# Side-chain changes in a minibinder against a YwqK family antitoxin

The target was a YwqK family antitoxin from a toxin-antitoxin system of Acetobacterium. Its binding site spanned strands and loops, mixing charged side chains with aromatic and aliphatic patches.

Target sequence: MKIKDKKVLVRERCSYGDYVEGFRLKDGWIKGKKYEDKKVIAEGDFFNGLLSEQGKYYHKNGEVRVKGNLKGYMEFDGFGKEHYENGNVKYEGEYRCSVWNGDGKYYDEAGNLLYDGLFENGTPAQK

Starting binder, 63 residues: LEERARRLRGEHSVLLAQMAALYERLKQNSYEKDAARQLSEVNKIEMDVRTALNDTNMAIFLQ

The predicted pose of the binder on its target:
């Protein structure tokens, strides 16, 4: 470990049963995990309990639900990946305003590629 | 499926408008706890509605 002198484990309460726990960064940011009912629901950089920059949300079973780039708070924008509860990829590609928009690939739960192309507002742009 | 997609799109629109208003409050004061809490709560609902809408849209496309 290169340095440890400024890492302080903190817990910041967000609402009843919800909190962010991790290491304090500068200016109120926390790098860590957000918990709801003792289960991790998100991971990444948080400000005021809000996920930003790059992060992940989890299914209730602990598998990754979606991960990618965030614009502002909690809004996926840029490249990201979404998964089924079984862990298989559901979508990988571009997001805008948290919606599938741009180049992307869509799969079924078994892992079969069903569409590879342009998405607009959450749907394939061509038939 | 089409009516379900239409209903979900309407619900999603309302949630996005609520989130936009909360973003504006946080732009005025990024430390405001009520706006941050409400945004987090609305986003949880928005994620579920968006998932259902995306699933419905793909079902329509693939039929």
């Amino acid at each position: 470990m290169k340095i440890k002198d400024k890492k302080v484990l903190v817990r910041e309460r967000c609402s009843y049963g919800d909190y962010v726990e991790g290491f304090r960064l500068k200016d109120g940011w926390i790098k860590g995990k957000k918990y709801e009912d003792k289960k991790v629901i998100a991971e990444g950089d948080f400000f005021n309990g809000l996920l930003s920059e790059q992060g992940k949300y989890y299914h209730k079973n602990g598998e990754v639900r979606v991960k990618g780039n965030l614009k502002g708070y909690m809004e996926f924008d840029g490249f990201g990946k979404e998964h089924y509860e079984n862990g298989n990829v559901k979508y990988e590609g571009e997001y805008r305003c948290s919606v599938w928009n741009g180049d992307g690939k869509y799969y079924d739960e078994a892992g079969n590629l069903l569409y590879d192309g342009l998405f607009e507002n959450g749907t394939p742009a061509q038939k | 499926l089409e009516e379900r997609a239409r209903r979900l799109r309407g619900e999603h629109s309302v949630l996005l408008a609520q989130m936009a208003a909360l973003y504006e409050r946080l732009k005025q004061n990024s430390y405001e706890k009520d706006a941050a809490r409400q945004l987090s709560e609305v986003n949880k609902i928005e994620m579920d509605v968006r998932t259902a809408l995306n699933d419905t849209n793909m079902a329509i496309f693939l039929q």

The binder's helix 2 supplied most contacts, with others from helix 1 and the connecting loop. Each step mutated the baseline, meaning the best design up to that point. All structures and binding outcomes described here were computed, and none was measured.

## Contacts along both helices and the connecting loop

Step 1 combined Tyr23Leu in helix 1 with Arg50Ser and Asn57Gln in helix 2, and the mutant looked like a setback in the prediction. Leu23 still lay against target Tyr73 but could not hydrogen-bond to its backbone, and the short Ser50 lost the bond to the backbone of target Ser98. Gln57 kept contact with target Thr123 and added a bond to the backbone of target Asn121. The losses may have outweighed that gain, although no mutation was tested alone.

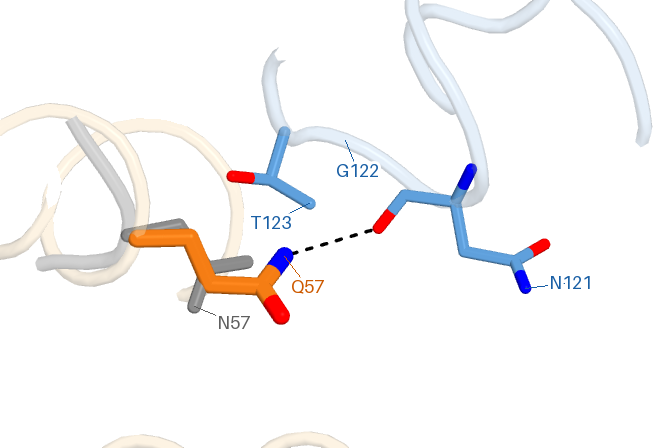
Asn57Gln near target Asn121, Gly122 and Thr123, with the old side chain gray, the new one orange and target residues blue. In every panel, a dashed line is a polar contact in that particular model; only those that persist from model to model count as bonds in the text.

Relative to the baseline, Lys44Ala in step 2 made the predicted interaction neither stronger nor weaker. Lys44, in helix 2, had formed salt bridges with target Asp18 and Glu36, whereas alanine made no lasting contact. These ion pairs may have earned little more than the cost of taking their charges out of water.

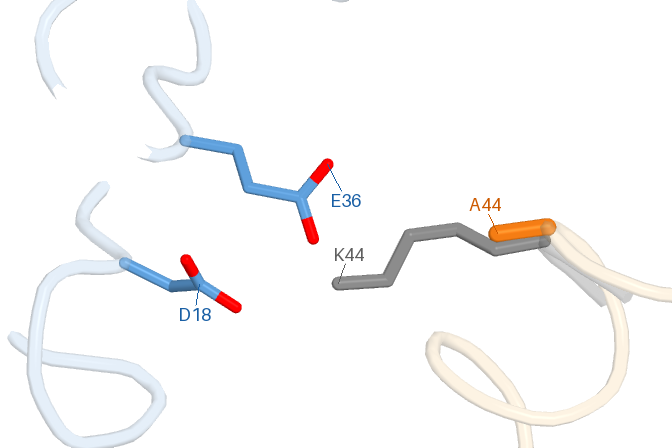
Lys44Ala beside target Asp18 and Glu36.

In step 3, Ala36Asp was predicted to disfavor complex formation. Early in helix 2, alanine had nestled against target Asn48 and Leu50. Aspartate instead met target Cys14 and hydrogen-bonded to Ser15. Meanwhile, binder Ser30 and Glu32 lost their backbone bonds to target Asn48, and binder Tyr31 left target Phe47, suggesting that the new contacts came at the loop's expense.

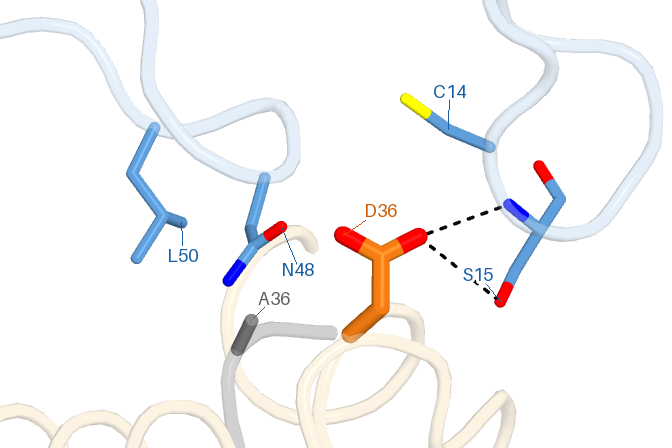
Ala36Asp with target Cys14, Ser15, Asn48 and Leu50.

Step 4 introduced Tyr23Trp, Lys33Ser and Ala36Leu, giving what was probably a worse binder as modelled. Trp23 rested on target Gly72 and Tyr73 without tyrosine's hydrogen bond. Leu36 retained alanine's partners, but Ser33 in helix 2 and the backbone of binder Glu32 no longer bonded to target Asn48. Any of these lost polar contacts could have contributed.

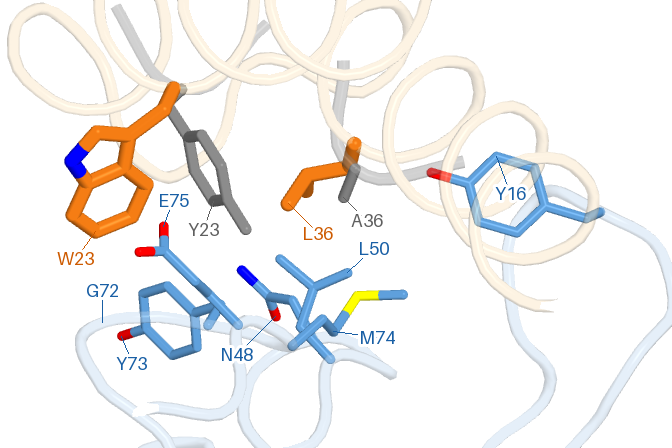
Ala36Leu and Tyr23Trp among target residues including Asn48, Leu50, Gly72 and Tyr73.

The Leu62Phe mutant of step 5 looked about even with the baseline in the prediction and was not kept. At the far end of helix 2, phenylalanine preserved leucine's contact with target Leu114 and reached Tyr106, while binder Met58 gained target Phe119. The wider hydrophobic contact brought no evident benefit.

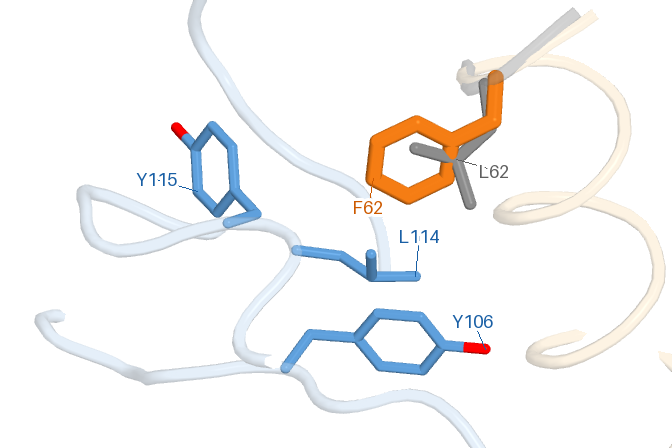
Leu62Phe near target Tyr106, Leu114 and Tyr115.

Compared with the baseline, Ala36Phe in step 6 weakened the predicted interaction. The ring added target Phe47 and Tyr73 to alanine's partners, but binder Ser30 and Glu32 again lost their backbone bonds to target Asn48. Every larger residue tried at position 36 had coincided with lost loop contacts, which suggested that a small side chain let the loop settle against the target.

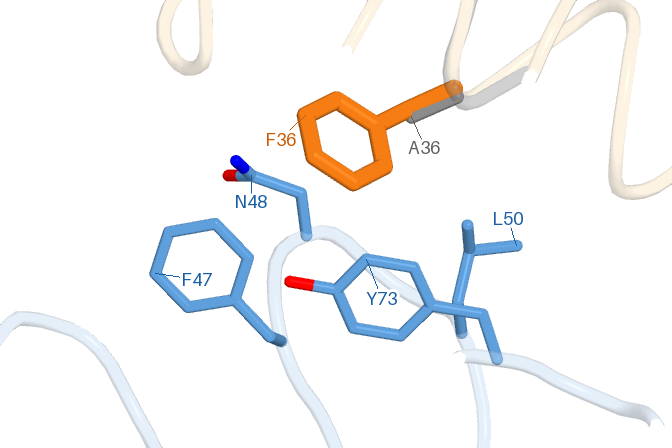
Ala36Phe with target Phe47, Asn48, Leu50 and Tyr73.

## The target's Tyr73 loop and the face of helix 2

In step 7, Tyr23Arg was predicted to favor complex formation, and it became the baseline. Arginine preserved the hydrogen bond to the backbone of target Tyr73 and added a salt bridge with Glu75, while binder Leu26 came to rest on target Tyr73. A long, positively charged hydrogen-bond donor appeared well suited to a loop offering both a backbone acceptor and an acidic side chain.

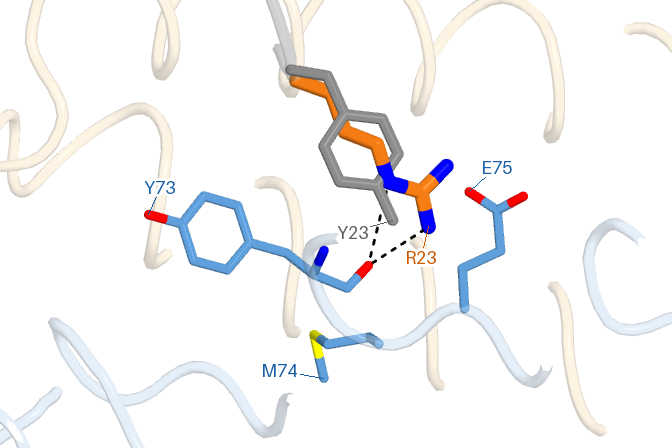
Tyr23Arg beside target Tyr73, Met74 and Glu75.

Step 8 combined Glu32Asp, Asn43His and Asn54Asp, probably a neutral change for predicted binding. In the loop, Asp32 only grazed target Asn48, without the earlier backbone bond. In helix 2, His43 lay against target Tyr57 and Met74 but lost the hydrogen bond to Tyr57. Asp54 stayed on target Trp100, with its negative charge near target Glu82. Binder Arg50 gave up its nonpolar contact with target Ser98 and paired with Glu82, perhaps offsetting the repulsion.

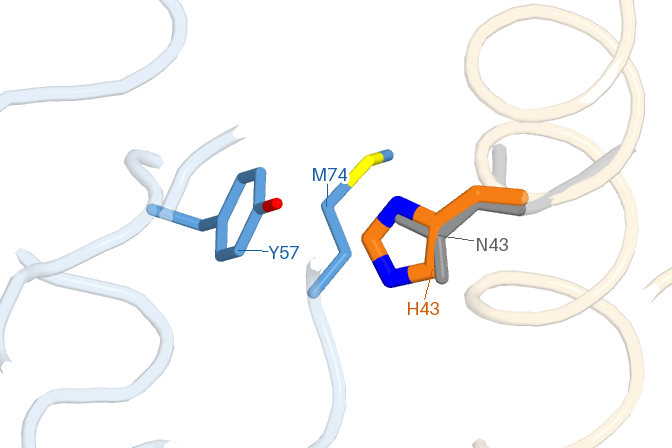
Asn43His with target Tyr57 and Met74.

The Thr51Ser mutant of step 9 also looked like a draw in the prediction. Midway along helix 2, threonine had hydrogen-bonded to target Arg65, whereas serine only brushed Arg65 and Lys90. That bond therefore seemed dispensable, possibly because binder Met47 and Asp48 also engaged the same arginine.

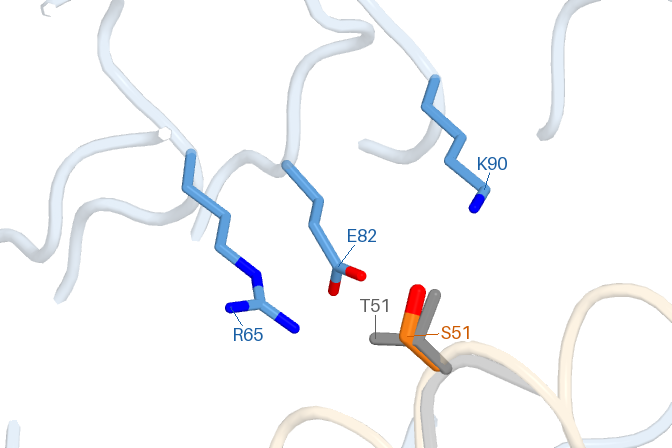
Thr51Ser near target Arg65, Glu82 and Lys90.

Relative to the baseline, Phe61Tyr in step 10 left the computed interaction about as strong. Near the end of helix 2, either ring lay against target Tyr115, Pro124 and Lys127. The added hydroxyl found no hydrogen-bond partner on the target, so the shared ring presumably did the work.

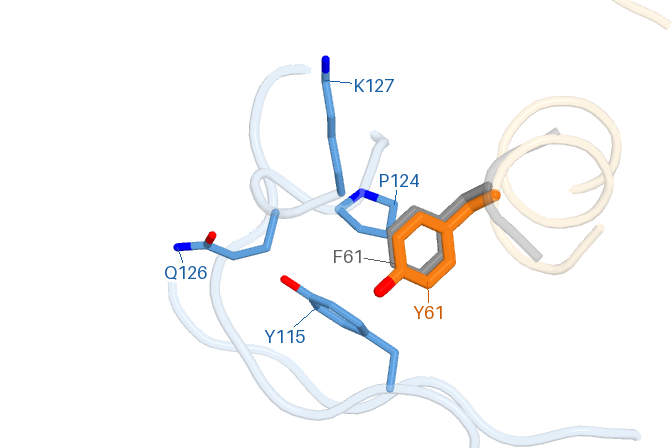
Phe61Tyr with target Tyr115, Pro124, Gln126 and Lys127.

In step 11, Arg23Gly likely disfavored complex formation, according to the prediction. Removing the side chain eliminated the bond to target Tyr73 and the salt bridge with Glu75, and binder Leu26 also parted from target Tyr73. A contact gained between binder Ser40 and target Met74 evidently did not compensate. The result supported a role for position 23 in anchoring helix 1.

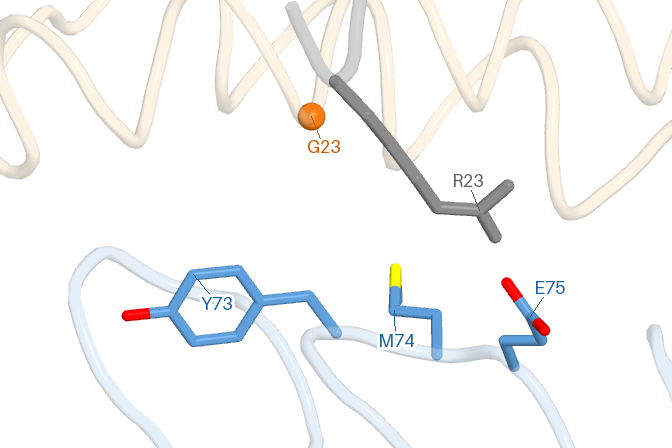
Arg23Gly beside target Tyr73, Met74 and Glu75.

## The hydrophobic patch around target Tyr106

Step 12 repeated Leu62Phe, now alongside Arg23, and it was again probably neutral for modelled binding. As before, the ring touched target Tyr106 as well as Leu114, and binder Met58 reached target Phe119. The patch apparently had room for either side chain, and the baseline retained leucine.

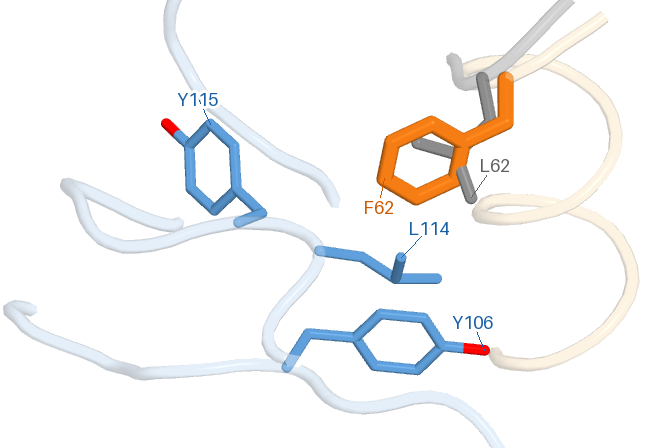
Leu62Phe with target Tyr106, Leu114 and Tyr115.

The Met58Trp mutant of step 13 looked far worse in the prediction, the largest setback so far. From helix 2, methionine had fitted among target Trp100, Tyr106 and Pro124. Tryptophan kept the latter two but left Trp100 for target Leu114 and Tyr115, while binder Leu62 lost its hold on Leu114. The rigid indole probably could not occupy the space that suited a flexible chain, and encroached on its neighbor instead.

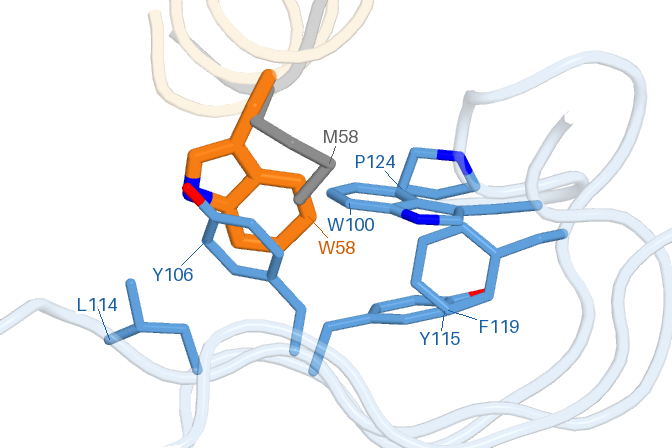
Met58Trp among target Trp100, Tyr106, Leu114, Tyr115, Phe119 and Pro124.

## The surface around target Arg65 and Leu50

Against the baseline, Leu26Val, Lys44Gly and Thr51Met together made the predicted interaction weaker in step 14. Val26 in helix 1 touched target Leu50 as well as Tyr73, and Gly44 lost the salt bridges to target Asp18 and Glu36. Met51 exchanged a hydrogen bond to target Arg65 for packing against Arg65, Val66 and Glu82. Binder Met47 also lost its backbone bond to target Arg65 while gaining Val66, and binder Ser40 gained target Met74.

Because Ala44 and Ser51 had been tolerated, the lost bonds at those positions were an unlikely explanation on their own. Glycine may have destabilized the helix, or methionine may have crowded target Arg65, but the three mutations were not separated.

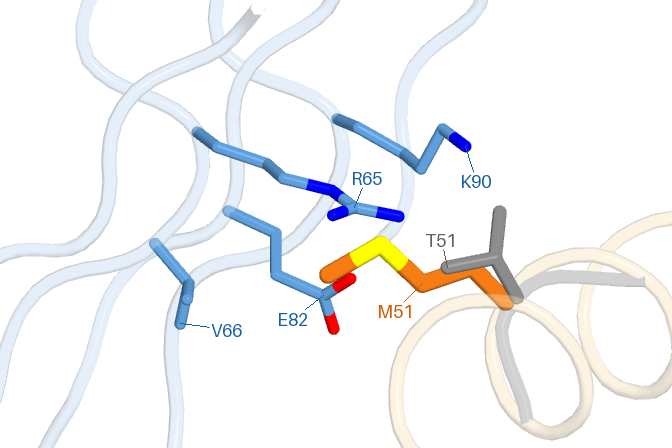
Thr51Met near target Arg65, Val66, Glu82 and Lys90.

In step 15, Leu39Ala in helix 2 was computed to disfavor complex formation. Alanine still touched target Leu50, and both it and binder Met19 gained contact with target Met74. However, binder Leu26, Glu32 and Ala36 lost their respective interactions with target Tyr73, Asn48 and Leu50. Leucine's bulk may have held this whole region in register.

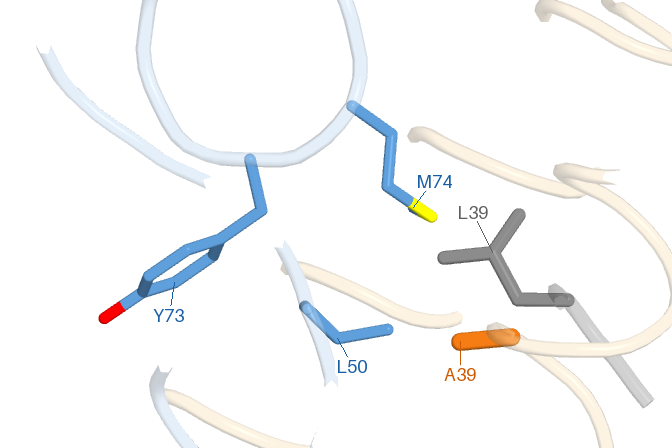
Leu39Ala with target Leu50, Tyr73 and Met74.

## The margins of the site and target Trp100

Step 16 introduced Arg37His, probably a neutral change in predicted affinity. Arginine, early in helix 2, had leaned on target Ser15. Histidine kept that contact and added a hydrogen bond to the same serine, which may merely have replaced a bond to water.

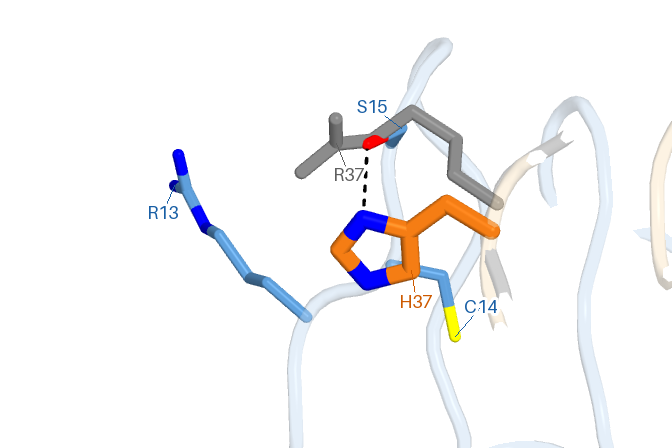
Arg37His beside target Arg13, Cys14 and Ser15.

The Asn57His mutant of step 17 looked no better or worse in the prediction. Both side chains rested on target Thr123, and the imidazole acquired no new partner. This helix 2 position seemed to accept either polar residue.

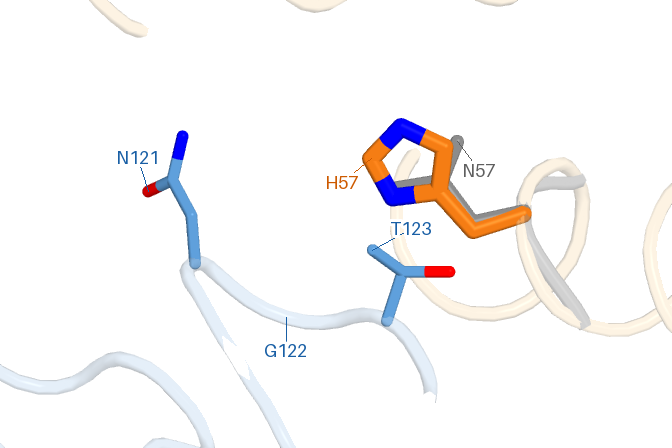
Asn57His near target Asn121, Gly122 and Thr123.

Relative to the baseline, Leu62Ile in step 18 neither strengthened nor weakened the modelled interaction. Both isomers met target Leu114, suggesting that this hydrophobic contact was insensitive to where the side chain branched.

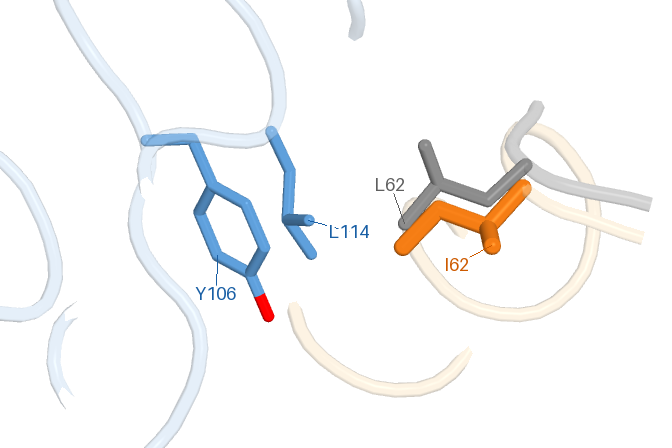
Leu62Ile with target Tyr106 and Leu114.

In step 19, Leu16Lys, Asn54Asp and Leu62Phe together were predicted to favor complex formation, and all three were kept. In helix 1, Leu16 had made no persistent contact, whereas lysine donated a hydrogen bond to the backbone of target Cys97. Asp54 remained on target Trp100, close to the like charge of Glu82. Phe62 spanned target Tyr106 and Leu114, while binder Met58 gained target Phe119 and binder Phe61 gained target Gln126.

Leu62Phe had been neutral alone, and Asn54Asp had appeared in a neutral combination. Lys16 was thus a plausible contributor, but it was never isolated, and the gain could be assigned only to the set.

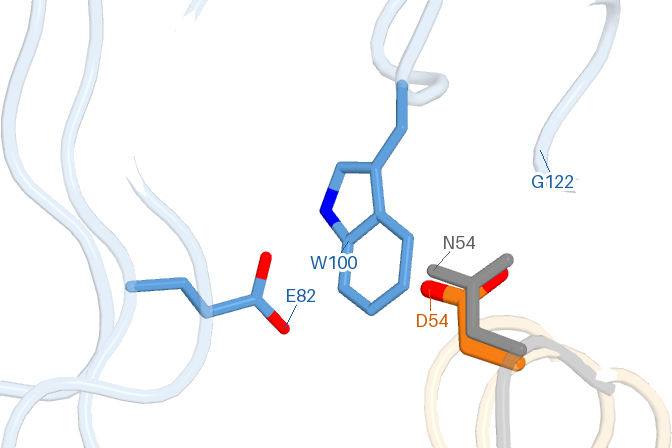
Asn54Asp near target Glu82, Trp100 and Gly122.

## The whole interface

The best design came from step 19 and carried Leu16Lys, Tyr23Arg, Asn54Asp and Leu62Phe. It was predicted to be a far better binder than the starting design, and its interface was modelled with confidence.

Final binder: LEERARRLRGEHSVLKAQMAALRERLKQNSYEKDAARQLSEVNKIEMDVRTALDDTNMAIFFQ

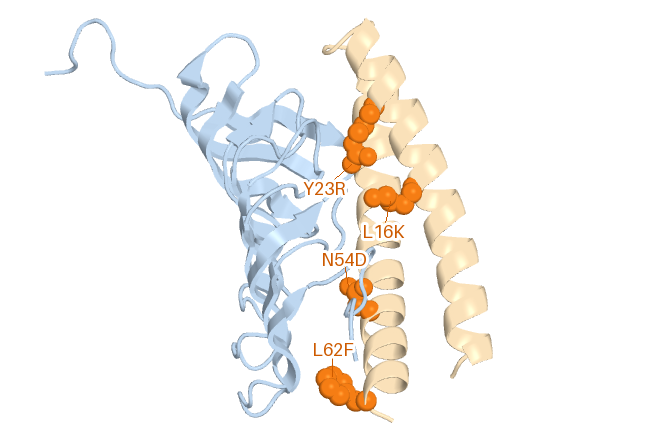
The final complex, with the target pale blue, the binder pale orange and side chains that differ from the start as orange spheres.

On helix 1, the predictions favored arginine at position 23, where it engaged both the backbone of target Tyr73 and the charge of Glu75. Lys16, reaching the backbone of target Cys97, was favored in company with Asp54 and Phe62. On helix 2, they favored closely matched hydrophobic sizes: a small alanine at 36, a full leucine at 39 against target Leu50, and a flexible methionine at 58 among target Trp100, Tyr106 and Pro124. Either aromatic ring tried served at 61, and leucine, isoleucine or phenylalanine at 62. Polar binder positions 37, 44, 51 and 57 each tolerated a single substitution.

The predictions argued against stripping the side chain from binder position 23, enlarging 36, shortening 39 and, above all, placing tryptophan at 58. Overall, they favored side chains that added contacts while leaving their neighbors seated on the target.